Designing a minibinder against the toxin RelE

How does a small helical protein grip a surface built from strands, loops and helices, where oily side chains lie among charges of both signs? Covering the oily ones can pay, but stripping water from a charge is costly unless it finds a partner. That is the problem posed by this site on RelE, an addiction module toxin from Campylobacterota.

The target sequence, possibly one domain of the protein: MAKIEYIPNFAKKIKKLNKKNKNLLNDIKELVKVLEKEPTTGIFLGNDIYKIRIANSSKHIGKRGGFRVITYYVDENEIIYLIEMYEKNSIENISIKKLTEIIEKEIINN

The starting minibinder, 71 residues long: MKTEAERQREELRRAARLIREEVERYGSSDPEFLAELVDDLRFGIEAVPGPPPAVIAYYRELVARLERARQ

All structures and binding outcomes here are computed, not measured. Each mutant is built on and compared with the best design so far, called the template. The starting design has no reliably modelled position on the target.

1. Problem: What does V48->Q do in a binder loop? Solution: The mutant is a poorer predicted binder and is dropped. Neither the oily valine nor the polar glutamine gives a dependable complex, so no contacts can explain the difference.

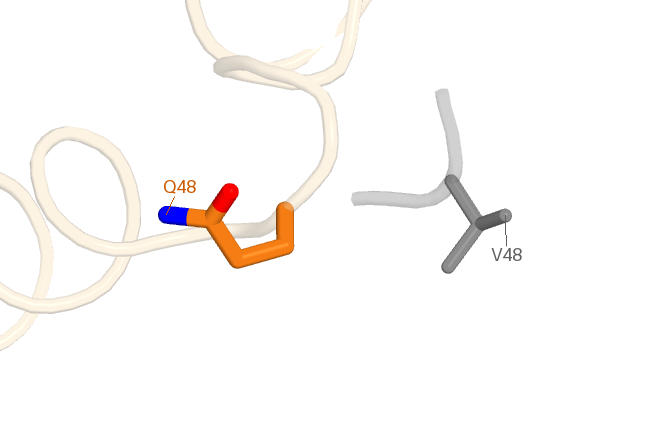
V48->Q with the old binder laid onto the new pose, old side chain gray and new orange; target residues, blue elsewhere, are too distant to draw. The close-ups each come from a single predicted structure, whose polar contacts are dashed; the discussion ignores those that don't recur across predictions.

2. Problem: How does A47->E fare in the binder's second helix? Solution: The modelled interface deteriorates, and the template stays. The edit adds length and negative charge, but placement on the target is uncertain both before and after.

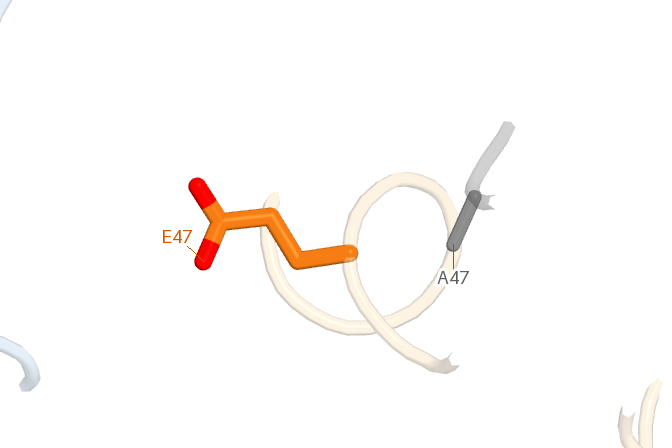
A47->E with the old binder laid onto the new pose and no target residue near enough to draw.

3. Problem: What follows from L37->K, also in helix 2? Solution: This is a far better predicted binder and becomes the template. A credible complex now appears, although K37 lies near the target's R53, a like charge. That contact cannot explain the gain; perhaps removing an oily side chain discourages competing arrangements.

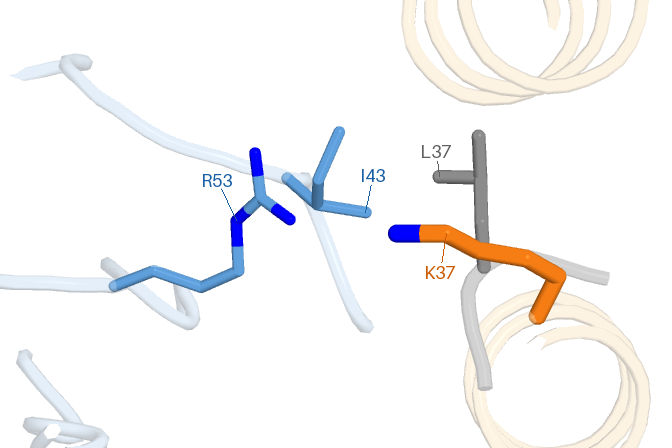
L37->K beside target I43 and R53.

4. Problem: What happens when D40->R reverses a charge in helix 2? Solution: The edit is predicted to be highly damaging and is discarded. D40 rests against the target's L45 and forms a salt bridge with its K51. Arginine would presumably repel that lysine, and the mutant has no dependable placement.

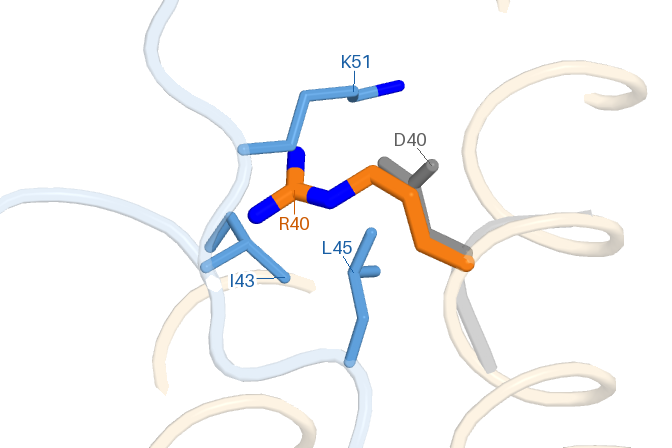
D40->R, laid onto the earlier design's pose, with target I43, L45 and K51.

5. Problem: How do E11->R and A15->P act together in helix 1? Solution: The modelled interface deteriorates sharply, so neither is kept. Both original residues lie against the target's F44, and E11 hydrogen-bonds to its Y50. The mutant's position becomes uncertain. Proline disrupts helices, but the charge reversal could matter too.

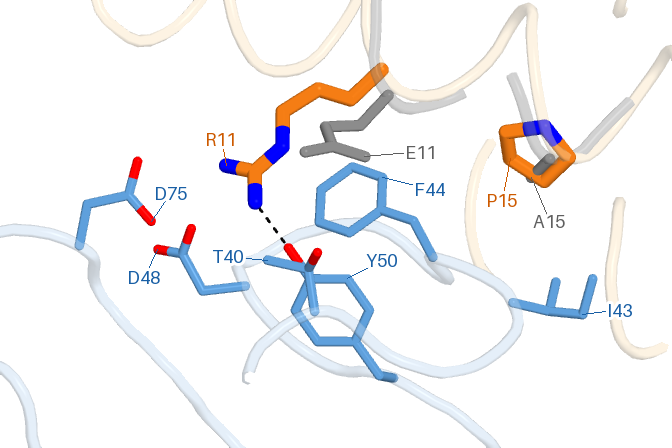
E11->R and A15->P with nearby target residues, including F44 and Y50.

6. Problem: What about E11->T alone? Solution: We expect a much weaker binder, and the template stands. Threonine still touches the target's F44 but loses the hydrogen bond to Y50, perhaps for lack of reach. Farther off, the target's R64 gains a salt bridge with binder D30 and loses its packing with binder Y26.

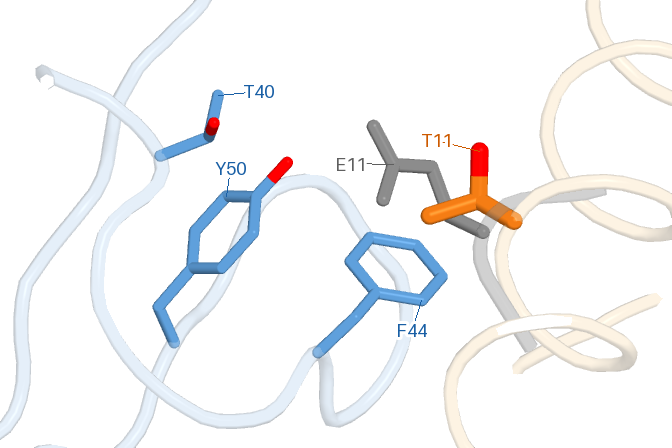
E11->T with target T40, F44 and Y50.

7. Problem: What does D40->N, from acid to amide, bring? Solution: A far poorer predicted binder results and is set aside. Asparagine nearly matches aspartate in shape but cannot form the salt bridge with the target's K51, and the complex becomes unreliable. Together with mutant 4, this suggests that the negative charge itself matters.

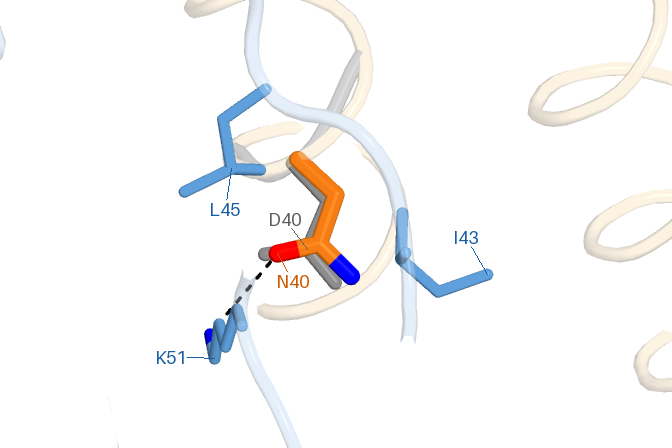
D40->N with target I43, L45 and K51.

8. Problem: How do E22->D and E36->S, one in each helix, combine? Solution: The pair is predicted to be very damaging and is dropped. In the template, E22 pairs with the target's R53, and E36 with its K51 and R68. The mutant has no trustworthy placement. Losing the charge at 36 is a plausible cause, though neither edit is tested alone.

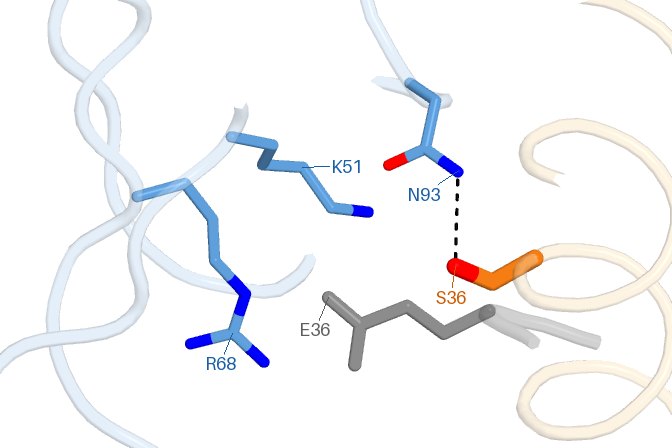
E36->S with target K51, R68 and N93.

9. Problem: What does A47->E do on the current template? Solution: It is predicted to be tolerated, with no real gain, and is not adopted. Alanine touches the target's G46 and I96; glutamate keeps I96 and trades G46 for a hydrogen bond to target N47. Binder E11 and R14 also add contacts, to target Y50 and the T40 backbone respectively. As comparison with mutant 2 shows, an edit's effect depends on its background.

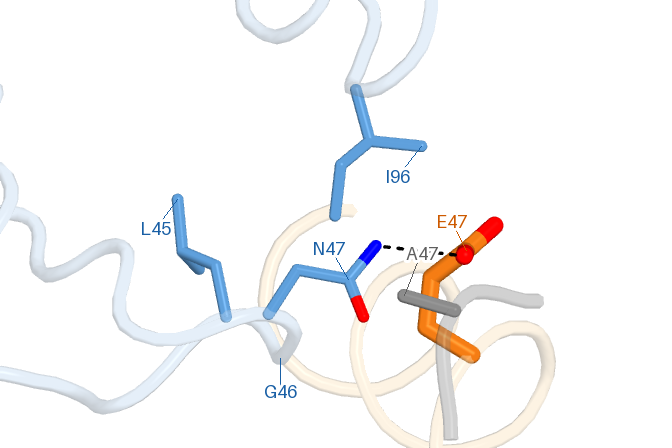
A47->E with target L45, G46, N47 and I96.

10. Problem: What comes of E4->R near the start of helix 1? Solution: The modelled interface improves, and this mutant becomes the template. E4 sits near the target's D48, acid against acid, whereas R4 forms a salt bridge with it. Binder R7 gives up its own bridge to D48, so the benefit may lie mainly in removing repulsion.

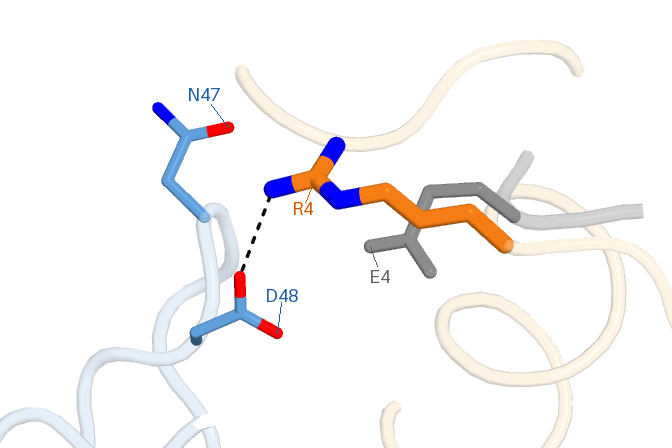
E4->R with target N47 and D48.

11. Problem: How does the hydrophobic edit E11->I perform? Solution: The mutant is expected to bind much more weakly and is discarded. Both side chains contact the target's F44 and Y50. Binder Q8 loses its hydrogen bond to the target's N47 backbone, while binder R14 and D30 gain partners in target T40 and R64. These shifts do not clearly explain the drop, though isoleucine, like threonine, is uncharged and branches near the backbone, which may suit this helical position poorly.

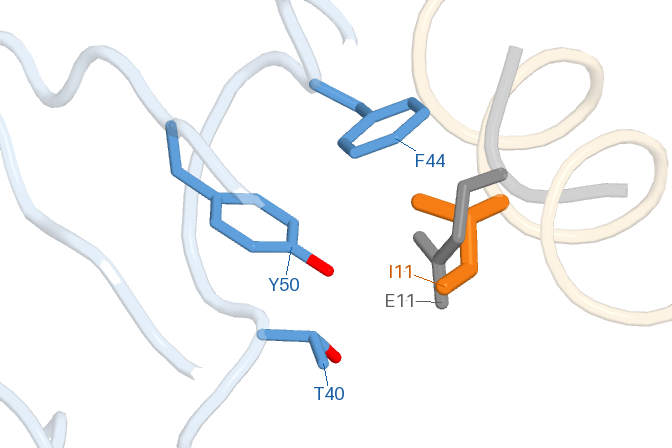
E11->I with target T40, F44 and Y50.

12. Problem: What is the effect of L18->G with K37->R? Solution: The result is a poorer predicted binder, and the template is unchanged. Glycine gives up leucine's packing on the target's I43 and tends to loosen helices. R37, like lysine, remains near the target's positive R53. The lost packing is the likelier cause, but the edits are not separated.

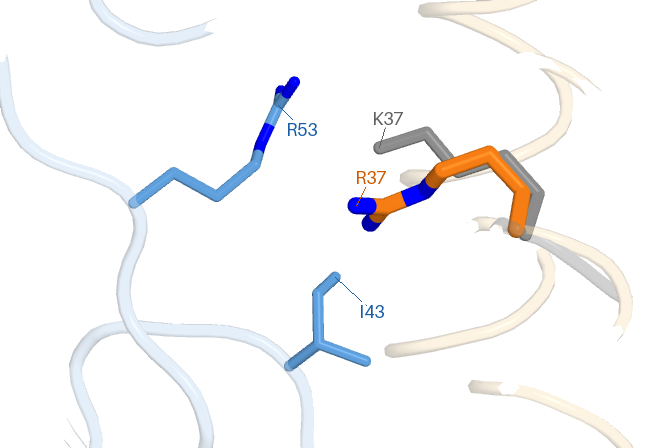
K37->R with target I43 and R53.

13. Problem: Where do A15->M in helix 1 and E32->T in helix 2 lead? Solution: The modelled interface deteriorates greatly, and both are dropped. A15 sits against the target's F44, while E32 only grazes its N89. The mutant cannot be placed with confidence. Methionine may crowd F44, though the threonine could also be responsible.

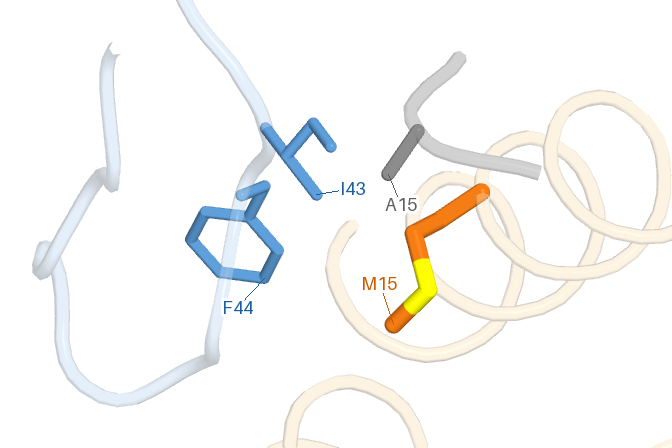
A15->M with target I43 and F44.

14. Problem: What does trimming helix 1 with R14->A do? Solution: It gives a weaker predicted binder and is not kept. Arginine brushes the target's T40 and G42; alanine makes no lasting contact. New contacts, from binder Q8 to target N47 and binder A47 to target I96, do not compensate. Arginine's light touch hardly explains the loss.

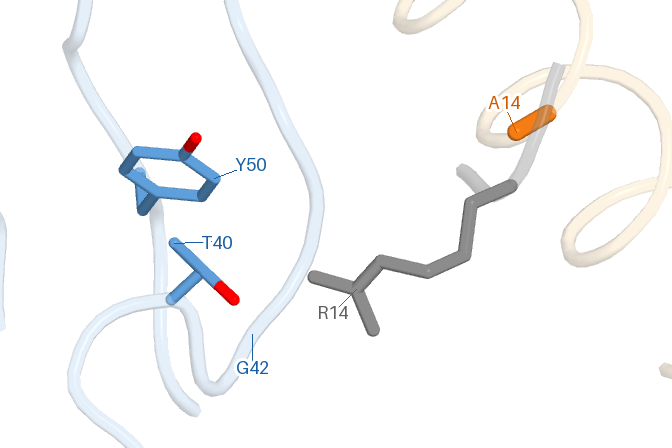
R14->A with target T40, G42 and Y50.

15. Problem: How do E32->Y and the loop edit V48->A fare? Solution: Together they are predicted to be severely damaging, so the template stays. E32 only skims the target's N89, and V48 its F44 and G46, yet the mutant has no reliable placement. Such faint contacts do not explain this, although mutant 13 also removes the acid at 32.

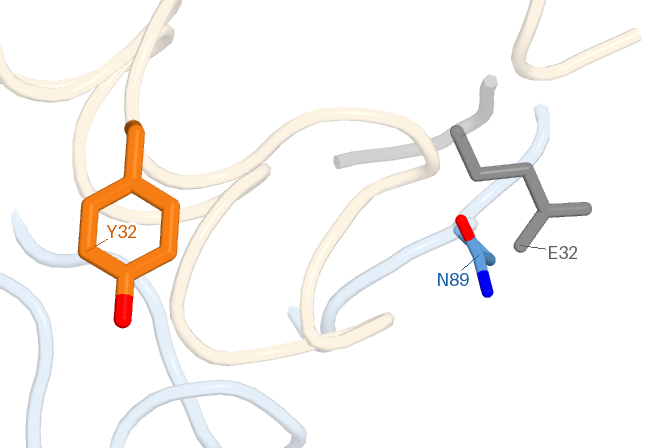
E32->Y, laid onto the earlier design's pose, with target N89.

16. Problem: What happens with L12->A in helix 1? Solution: We expect a weaker binder, and leucine is retained. Either residue makes only glancing contact with the target's F44, and binder A47 gains packing on target I96. The contacts offer no explanation; leucine may help support the binder's own fold.

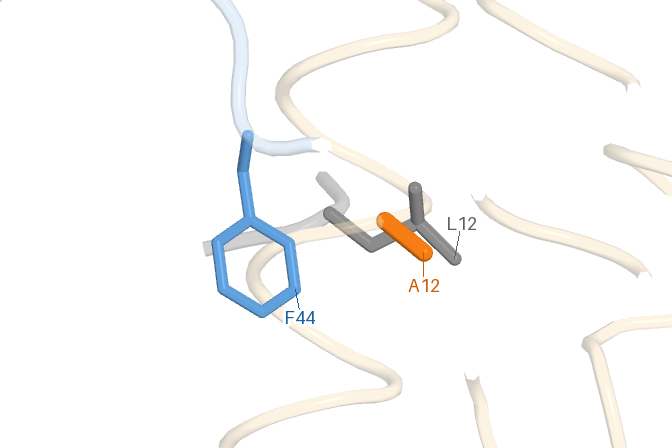
L12->A with target F44.

17. Problem: What do E22->D and F43->L do together? Solution: The modelled interface improves greatly, making this mutant the template. The shorter D22 keeps the salt bridge to the target's R53 and adds one to R64. Binder F43 lies on target L45, whereas L43 lies on target I96, and binder D40 now also packs against target K51. Better charge pairing and a closer fit may both contribute; neither edit can take sole credit.

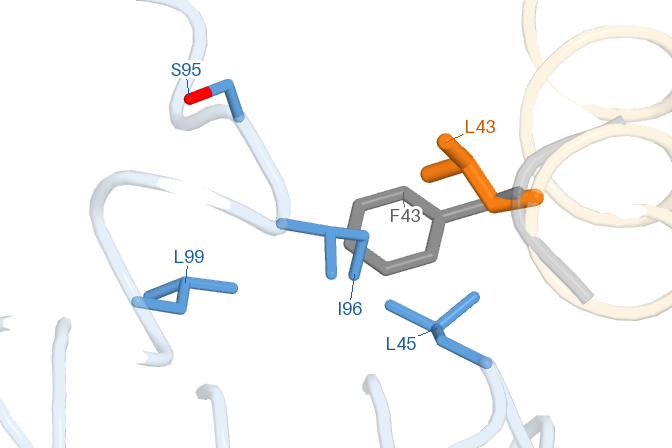
F43->L with target L45, S95, I96 and L99.

18. Problem: How does I19->T in helix 1 combine with E36->D? Solution: This is a far poorer predicted binder and is dropped. Threonine retains little of isoleucine's packing on the target's I43. D36 keeps the bridges to target K51 and R68 but no longer packs on K51. The target's R53 switches from binder D22 to D36 and D40, while binder D40 and L43 add packing on target I43 and L45. Extra salt bridges apparently cannot offset the disturbed fit.

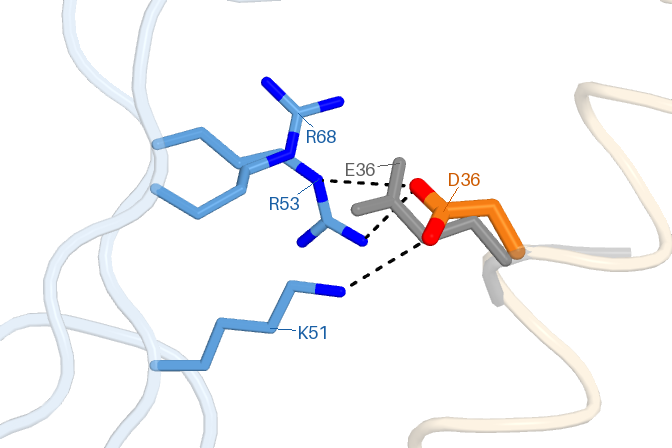
E36->D with target K51, R53 and R68.

19. Problem: What results from E11->R with A47->I? Solution: The pair is predicted to be strongly damaging, and the template stands. R11 keeps contact with the target's F44 and the hydrogen bond to Y50, but loses packing on Y50. It and binder R7 both form bridges to target D75. I47 adds target N47 and I96 to alanine's contact with G46. These largely richer contacts do not explain the loss, though every replacement of E11 tried belongs to a much poorer predicted binder.

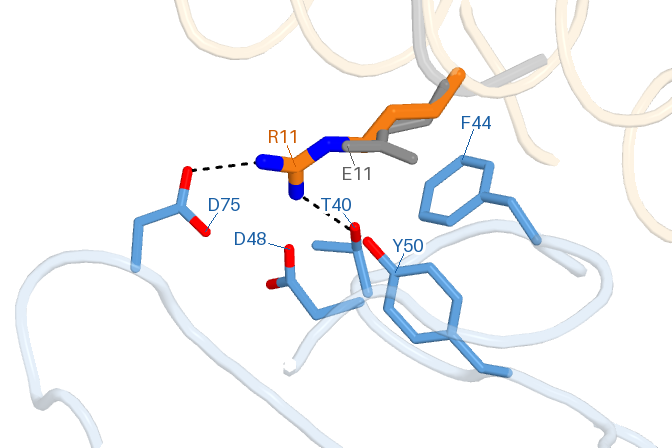
E11->R with nearby target residues, including F44, Y50 and D75.

The best design is mutant 17, which carries E4->R, E22->D, L37->K and F43->L. It is a far better predicted binder than the start, with a confidently modelled interface.

Its sequence: MKTRAERQREELRRAARLIREDVERYGSSDPEFLAEKVDDLRLGIEAVPGPPPAVIAYYRELVARLERARQ

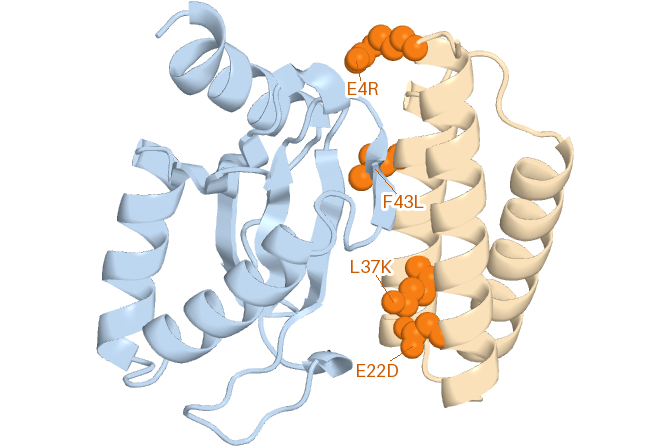
The final complex, with the target pale blue, the binder pale orange and side chains that differ from the start as orange spheres.

What does this target want? The predictions favor acids facing its basic patch: binder D40 against target K51, E36 against K51 and R68, and D22 against R53 and R64. Near the target's acidic D48 and E76, they favor positive charge, supplied by binder R4 and R7.

The modelled packing comes from binder A15 on target F44, L18 and I19 on target I43, and L43 on target I96, suggesting a small side chain at 15 and oily ones at the others. Glutamate is the favored residue at binder position 11, against target F44 and Y50, and lysine is preferred to leucine at 37 despite the nearby like charge.

The predictions argue against neutralizing or reversing D40, replacing E11, or trimming L12 and R14. Paired edits also counsel caution at binder positions 15, 18, 19, 32 and 36. Added contacts alone are no guarantee of stronger predicted binding.